Researcher: The target is the AMP-activated protein kinase glycogen-binding domain-containing protein from a Thermoplasmatota archaeon: MGRKGYKMKEDTVVFILEDHLDADEVFVVGNFMGWESGEKDWRMELVDGHWELEVEKDRLSGGFDEFTFVVDGEWLDADKDAENVNYCAGHGYRYVIE

The starting antibody Fv is: VH: QVQLVQSGAEVKKPGSSVKVSCKASGGTFYNGLTSWVRQAPGQGLEWMGGIVLKYDVTNYAQKFQGRVTITADESTSTAYMELSSLRSEDTAVYYCARTNTTEFSLAFWGQGTLVTVSS VL: DIQMTQSPSSLSASVGDRVTITCRASQSVYKFLNWYQQKPGKAPKLLIYAASKLQSGVPSRFSGSGSGTDFTLTISSLQPEDFATYYCQQDYSEYLTFGQGTKVEIK

A model of the two together, with the target as the first chain:
Amino acid sequence: MGRKGYKMKEDTVVFILEDHLDADEVFVVGNFMGWESGEKDWRMELVDGHWELEVEKDRLSGGFDEFTFVVDGEWLDADKDAENVNYCAGHGYRYVIE
Amino acid sequence: QVQLVQSGAEVKKPGSSVKVSCKASGGTFYNGLTSWVRQAPGQGLEWMGGIVLKYDVTNYAQKFQGRVTITADESTSTAYMELSSLRSEDTAVYYCARTNTTEFSLAFWGQGTLVTVSS
Amino acid sequence: DIQMTQSPSSLSASVGDRVTITCRASQSVYKFLNWYQQKPGKAPKLLIYAASKLQSGVPSRFSGSGSGTDFTLTISSLQPEDFATYYCQQDYSEYLTFGQGTKVEIK
Repeated sequence: MGRKGYKMKEDTVVFILEDHLDADEVFVVGNFMGWESGEKDWRMELVDGHWELEVEKDRLSGGFDEFTFVVDGEWLDADKDAENVNYCAGHGYRYVIE
Repeated sequence: QVQLVQSGAEVKKPGSSVKVSCKASGGTFYNGLTSWVRQAPGQGLEWMGGIVLKYDVTNYAQKFQGRVTITADESTSTAYMELSSLRSEDTAVYYCARTNTTEFSLAFWGQGTLVTVSS
Repeated sequence: DIQMTQSPSSLSASVGDRVTITCRASQSVYKFLNWYQQKPGKAPKLLIYAASKLQSGVPSRFSGSGSGTDFTLTISSLQPEDFATYYCQQDYSEYLTFGQGTKVEIK
């Protein structure tokens, strides 16, 4: 199981969630936006069988970044079997961008 | 709704071990973090470690690594903390605490178990 | 480990006073900061989670603010039952850490 949750492009990052296709709304939350759920700029769009959001790399911290998805108000655990996850005591797994 | 009941107070000699139990009721045991937090007389709160059965993860604070063992038995909804090689400075009240399922903060606390280590 | 430093270590105040307690983390914990109240002989009680969210059943005179490394717990109008020790605690990292505590005494 390789890296999950995002793809890096030249100038952008694309966040990707391939599950929860029947959800009403999905948001990205991470350290780079203060972990605030429900922010309009971080709302994902359902495209061709998956949720995605493309943002400029300068929206990230420029270093070690962590994120997950909020699906219909519920925070997801990152897939613990992915290569790019951290465990946070009390909060579970988060995806990592390096 | 979640209740945590700990085992009774213990008096121990230096060099021995103590095992404190924490039985949970009124919620799911599998998903939440169970933490152990101690407090020496007149001192602050000190996290020792925790366990999450869902992830098969046990973490220990570095100060206690090698002396503490945290386990849990899902069938009885009971967590355990065993501290070995006891010293007098291990005299403290030992609390178990658990997260709630929505915000993951330590919302539920046991009544505490006084462990006294004296010769 | 992320160190949490509270200020002041203790304070005395009168009923009705506005009380503020600060907590500083040695590195960013973003909003992953909790506040607890503890009365003598009792287990700690969660007051504030995620820096600013009020736990169910906690009076609205308690509030939390801050993010990153600097956080504040405020009691807008101190009541006699608020005599206690208050702890901040981060849960951002894989190791939980508490501040050393702030004892609030009623004059």

Modeller: Every structure and outcome here reflects how a prediction model sees the interface, and none is a laboratory measurement.

Researcher: Numbering runs sequentially along each chain, with H: for heavy, L: for light and no prefix for the target. What does H:Asn31→Asp in CDR-H1 do?

Modeller: Predicted affinity increases. Neither side chain keeps a steady contact with the target, so the contacts don't explain the gain. This mutant becomes the parent, the design on which further edits are made.

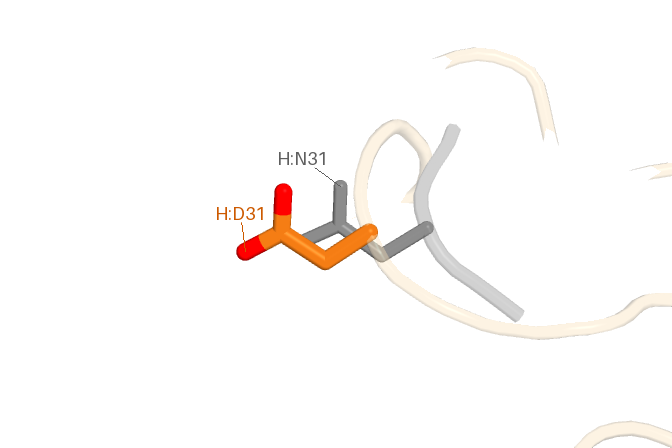
H:Asn31→Asp, with the old side chain gray and the new one orange; target residues, blue in close-ups, are too distant to appear here. Only one of the repeated predictions is pictured each time, with dashes for its possible hydrogen bonds; only those that persist from model to model count as bonds in the text.

Researcher: What about L:Tyr92→His in CDR-L3?

Modeller: The modelled interface deteriorates sharply. The tyrosine rests against Trp35 and Arg94, hydrogen-bonds to Glu66, and bonds to Arg94 through its backbone. With histidine, the antibody cannot be placed reliably. The smaller ring probably cannot both fill that space and reach Glu66, so tyrosine stays.

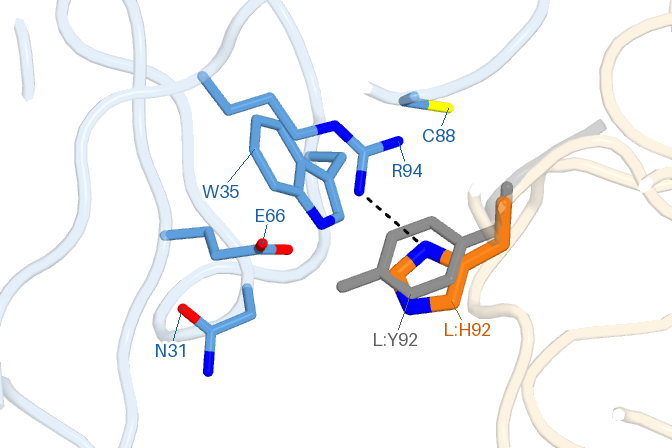
L:Tyr92→His with target residues including Trp35, Glu66 and Arg94.

Researcher: And L:Glu94→Ala, in the same loop?

Modeller: Predicted affinity decreases, so the parent stands. Glutamate only grazes Tyr87, Cys88 and Ala89, and alanine still brushes Tyr87 and Ala89. However, the backbone hydrogen bond from L:Tyr92 to Arg94 disappears, suggesting that glutamate helps hold the loop in shape.

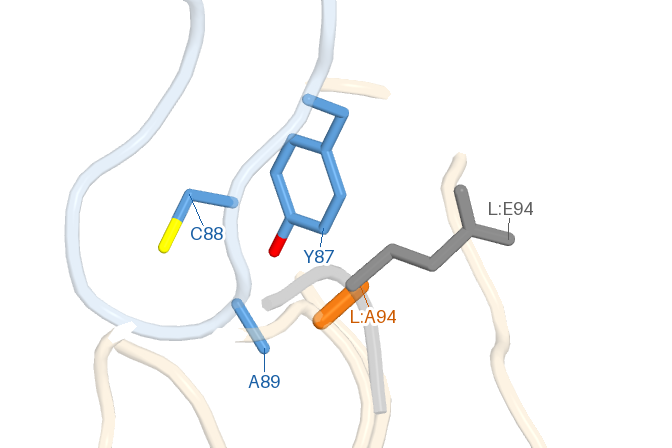
L:Glu94→Ala beside the target's Tyr87, Cys88 and Ala89.

Researcher: How does L:Tyr30→Glu in CDR-L1 fare?

Modeller: There is a large decrease in predicted affinity, and the edit is dropped. The parent's ring lies against the target's Asn31, Gly34 and Trp35, whereas the mutant has no dependable binding arrangement. A flexible, charged side chain is probably a poor substitute for a flat aromatic face.

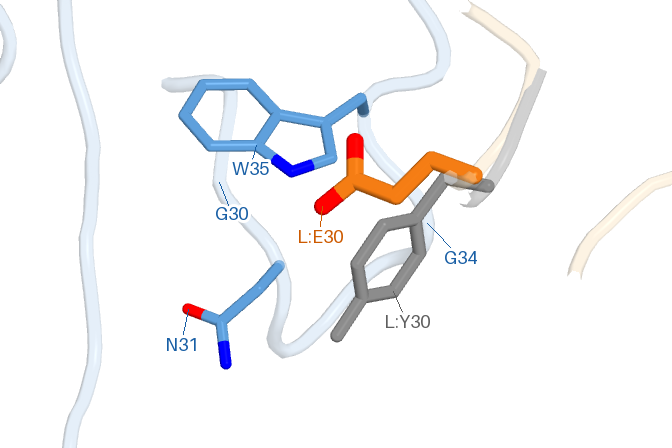
L:Tyr30→Glu laid onto the parent's pose, near the target's Asn31, Gly34 and Trp35.

Researcher: What happens with L:Asp91→Tyr in CDR-L3?

Modeller: The modelled interface deteriorates greatly. Aspartate sits against His91 and hydrogen-bonds to it. Tyrosine merely skims Cys88, Gly90 and His91, and neighbouring L:Tyr92 loses its packing against Arg94. The bulky ring seems to disturb the local fit as well as forfeiting the bond, so aspartate remains.

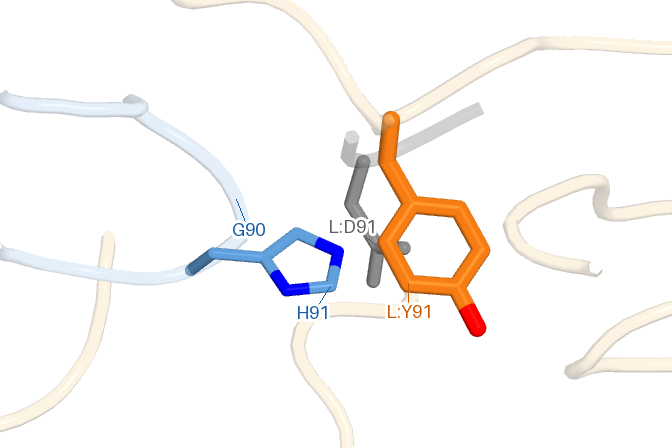
L:Asp91→Tyr with the target's Gly90 and His91.

Researcher: On the heavy chain, what about H:Lys54→His in CDR-H2?

Modeller: Predicted affinity decreases. Lysine forms a salt bridge with Asp77, while histidine makes no lasting target contact. Being shorter and mostly uncharged, it presumably cannot pair with that carboxylate. The parent keeps lysine.

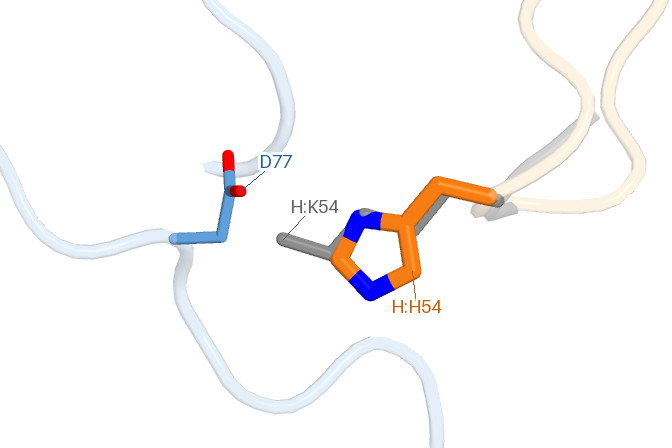
H:Lys54→His with the target's Asp77.

Researcher: And L:Lys31→Asp in CDR-L1?

Modeller: That brings a steep decrease in predicted affinity and is not kept. Lysine lies alongside Glu36 and forms a salt bridge with it, but the mutant's position on the target is uncertain. Reversing the charge likely turns attraction into repulsion.

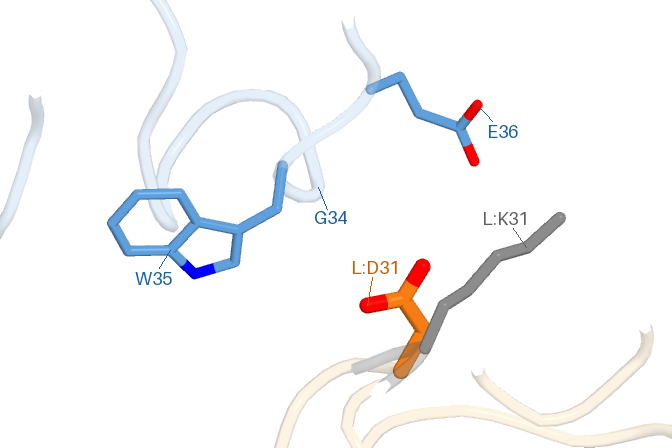
L:Lys31→Asp near the target's Gly34, Trp35 and Glu36.

Researcher: What does H:Tyr55→Phe do in CDR-H2?

Modeller: The modelled interface deteriorates. Tyrosine hydrogen-bonds to Asp77 and nestles among Asp77, Tyr87, Gly92 and Tyr93. Phenylalanine retains most of that packing but loses the bond and the Tyr87 contact. A new contact between H:Val57 and Tyr93 apparently cannot make up for the missing hydroxyl, so tyrosine stays.

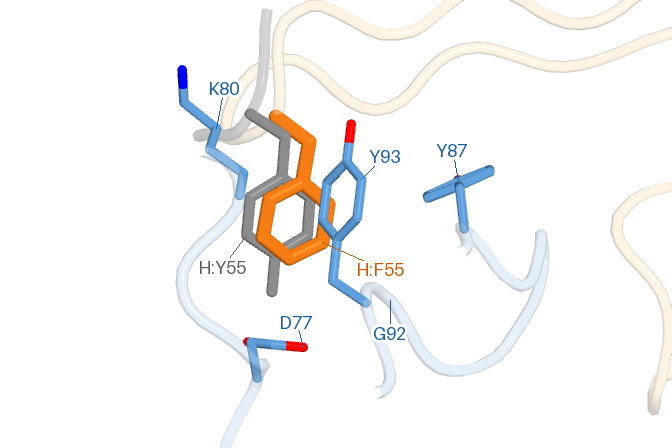
H:Tyr55→Phe among target residues including Asp77, Tyr87, Gly92 and Tyr93.

Researcher: Back in CDR-L1, how does L:Tyr30→Lys compare with the parent?

Modeller: Predicted affinity decreases sharply, and the edit is discarded. Without the ring against the target's Asn31, Gly34 and Trp35, no trustworthy pose emerges. Both charges fare badly here, which points to loss of the ring as the shared cause.

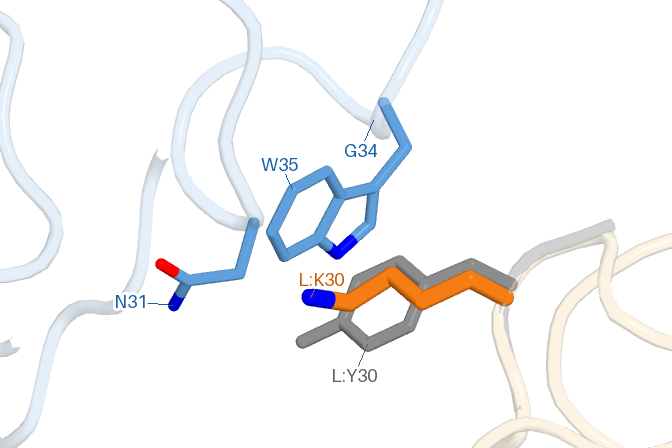
L:Tyr30→Lys superimposed on the parent's pose, with the target's Asn31, Gly34 and Trp35.

Researcher: What about L:Asp91→Glu in CDR-L3?

Modeller: The modelled interface deteriorates severely, leaving the parent unchanged. Glutamate keeps the charge but loses the hydrogen bond to His91, making only glancing contact with it and Gly90. H:Leu33 also loses its contact with Ala89. Taken with the tyrosine mutant, this suggests that the site needs aspartate's short reach, and that charge alone is insufficient.

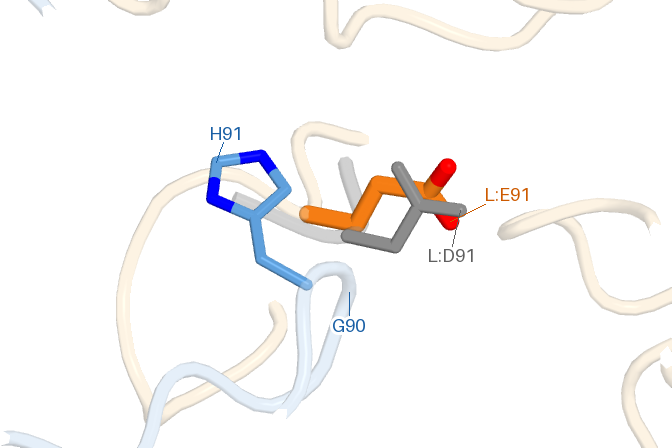
L:Asp91→Glu beside the target's Gly90 and His91.

Researcher: And L:Glu94→Asp?

Modeller: Predicted affinity decreases greatly, so glutamate is retained. It touches Tyr87, Cys88 and Ala89 only lightly, yet with aspartate the complex cannot be modelled confidently. Those faint contacts don't explain so large an effect. As with alanine, a change in loop shape is possible.

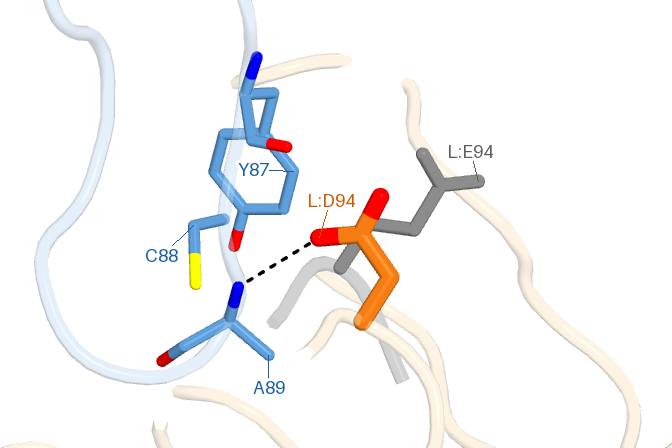
L:Glu94→Asp with the target's Tyr87, Cys88 and Ala89.

Researcher: How does L:Tyr30→Ser turn out?

Modeller: There is a large deterioration in the modelled interface, and tyrosine stays. Serine offers a hydroxyl but little surface to cover the target's Asn31, Gly34 and Trp35, and the mutant finds no convincing placement. Acidic, basic and small neutral replacements all suffer, so the aromatic ring is probably what counts.

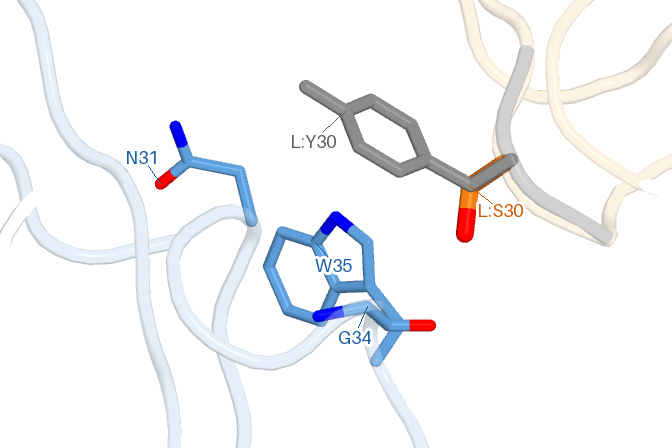
L:Tyr30→Ser overlaid on the parent's pose, beside the target's Asn31, Gly34 and Trp35.

Researcher: What happens with H:Phe104→Lys in CDR-H3?

Modeller: Predicted affinity increases greatly, and this mutant becomes the parent. Phenylalanine lies against Gly90 and His91, while lysine keeps only the His91 contact, so packing doesn't account for the gain. The positive charge may suit the region near Asp77, although no salt bridge appears.

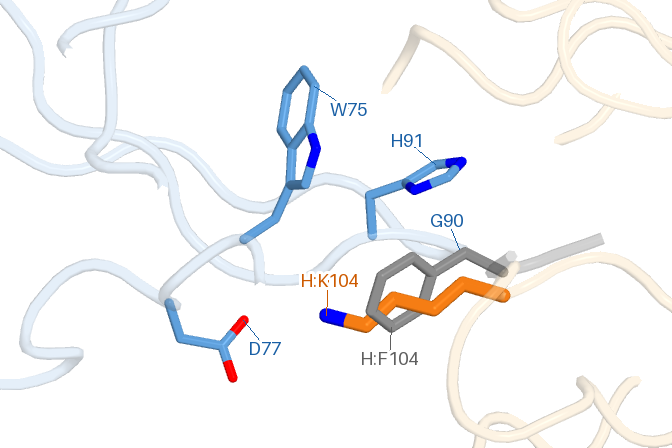
H:Phe104→Lys with the target's Trp75, Asp77, Gly90 and His91.

Researcher: And H:Val57→Leu in CDR-H2?

Modeller: Predicted affinity is essentially unchanged. Either side chain rests against Tyr87. Elsewhere, H:Leu33 and H:Lys104 gain contact with Gly90, and L:Ser93 makes a backbone hydrogen bond with Ala89, while L:Lys31 loses its packing against Glu36. These shifts seem to bring no net benefit, and valine stays.

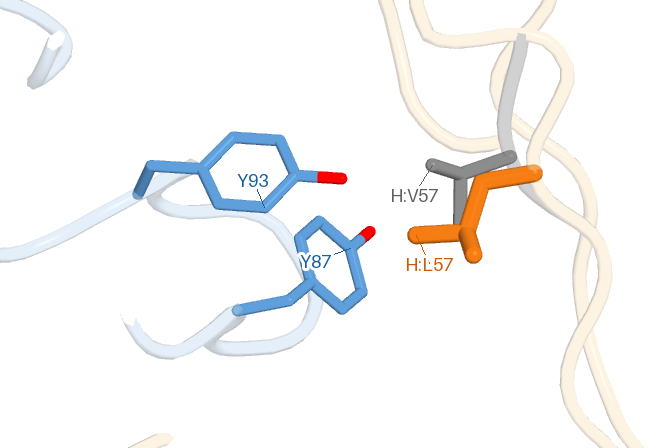
H:Val57→Leu near the target's Tyr87 and Tyr93.

Researcher: What about H:Asn59→Thr, in that same loop?

Modeller: The modelled interface improves, and the edit is kept. Both residues only brush Tyr87 and Ala89. In the mutant, though, the backbones of L:Glu94 and Ala89 form a hydrogen bond, and L:Leu96 settles against Ala89. The benefit may be indirect, with threonine letting CDR-L3 seat more closely.

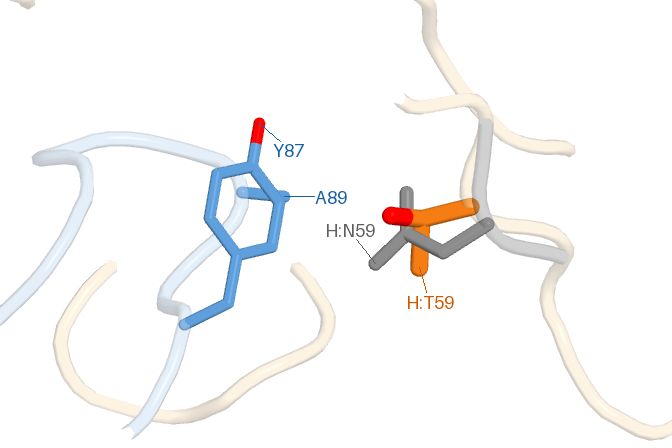
H:Asn59→Thr beside the target's Tyr87 and Ala89.

Researcher: Which design is best overall?

Modeller: The one carrying H:Asn31→Asp, H:Phe104→Lys and H:Asn59→Thr. Its predicted affinity is far higher than the starting design's, and its interface is modelled with confidence. Its sequence is: VH: QVQLVQSGAEVKKPGSSVKVSCKASGGTFYDGLTSWVRQAPGQGLEWMGGIVLKYDVTTYAQKFQGRVTITADESTSTAYMELSSLRSEDTAVYYCARTNTTEKSLAFWGQGTLVTVSS VL: DIQMTQSPSSLSASVGDRVTITCRASQSVYKFLNWYQQKPGKAPKLLIYAASKLQSGVPSRFSGSGSGTDFTLTISSLQPEDFATYYCQQDYSEYLTFGQGTKVEIK

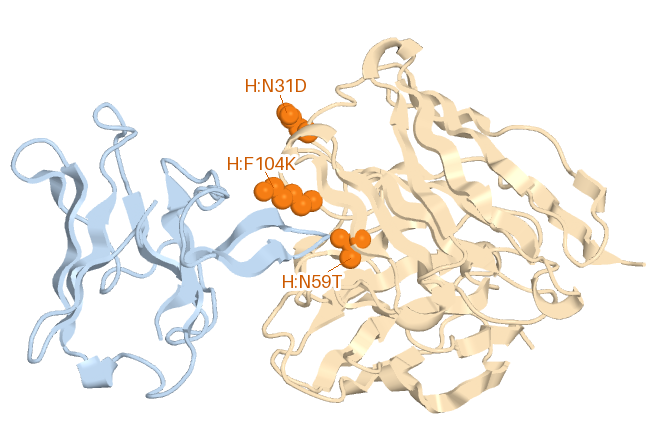
The whole final complex, with the target pale blue, the binder pale orange and the side chains that differ from the start as orange spheres.

Researcher: So what does this target want from a binder?

Modeller: On the light chain, the predictions favor aromatic rings around Trp35. These come from L:Tyr30, L:Tyr92, which also bonds to Glu66 and Arg94, and the untested L:Phe32. They also favor the short L:Asp91 bonded to His91.

On the heavy chain, they favor H:Tyr55 with its hydroxyl reaching Asp77, lysine over phenylalanine at H:104 beside His91, and either valine or leucine at H:57 against Tyr87. The hydrophobic H:Leu33, H:Trp47 and L:Leu96 surround Ala89, though no mutant tests them. H:Asp31, H:Thr59 and L:Glu94 are preferred despite little or no side-chain contact with the target.

The predictions argue against replacing the light-chain tyrosines with smaller or charged residues, or removing the hydroxyl of H:Tyr55. They also disfavor giving up L:Lys31 or H:Lys54 near the acidic Glu36 and Asp77, although those salt bridges are not evident in the final model. Even swapping aspartate and glutamate at L:91 or L:94 costs a great deal of predicted affinity, so side-chain length deserves as much care as charge.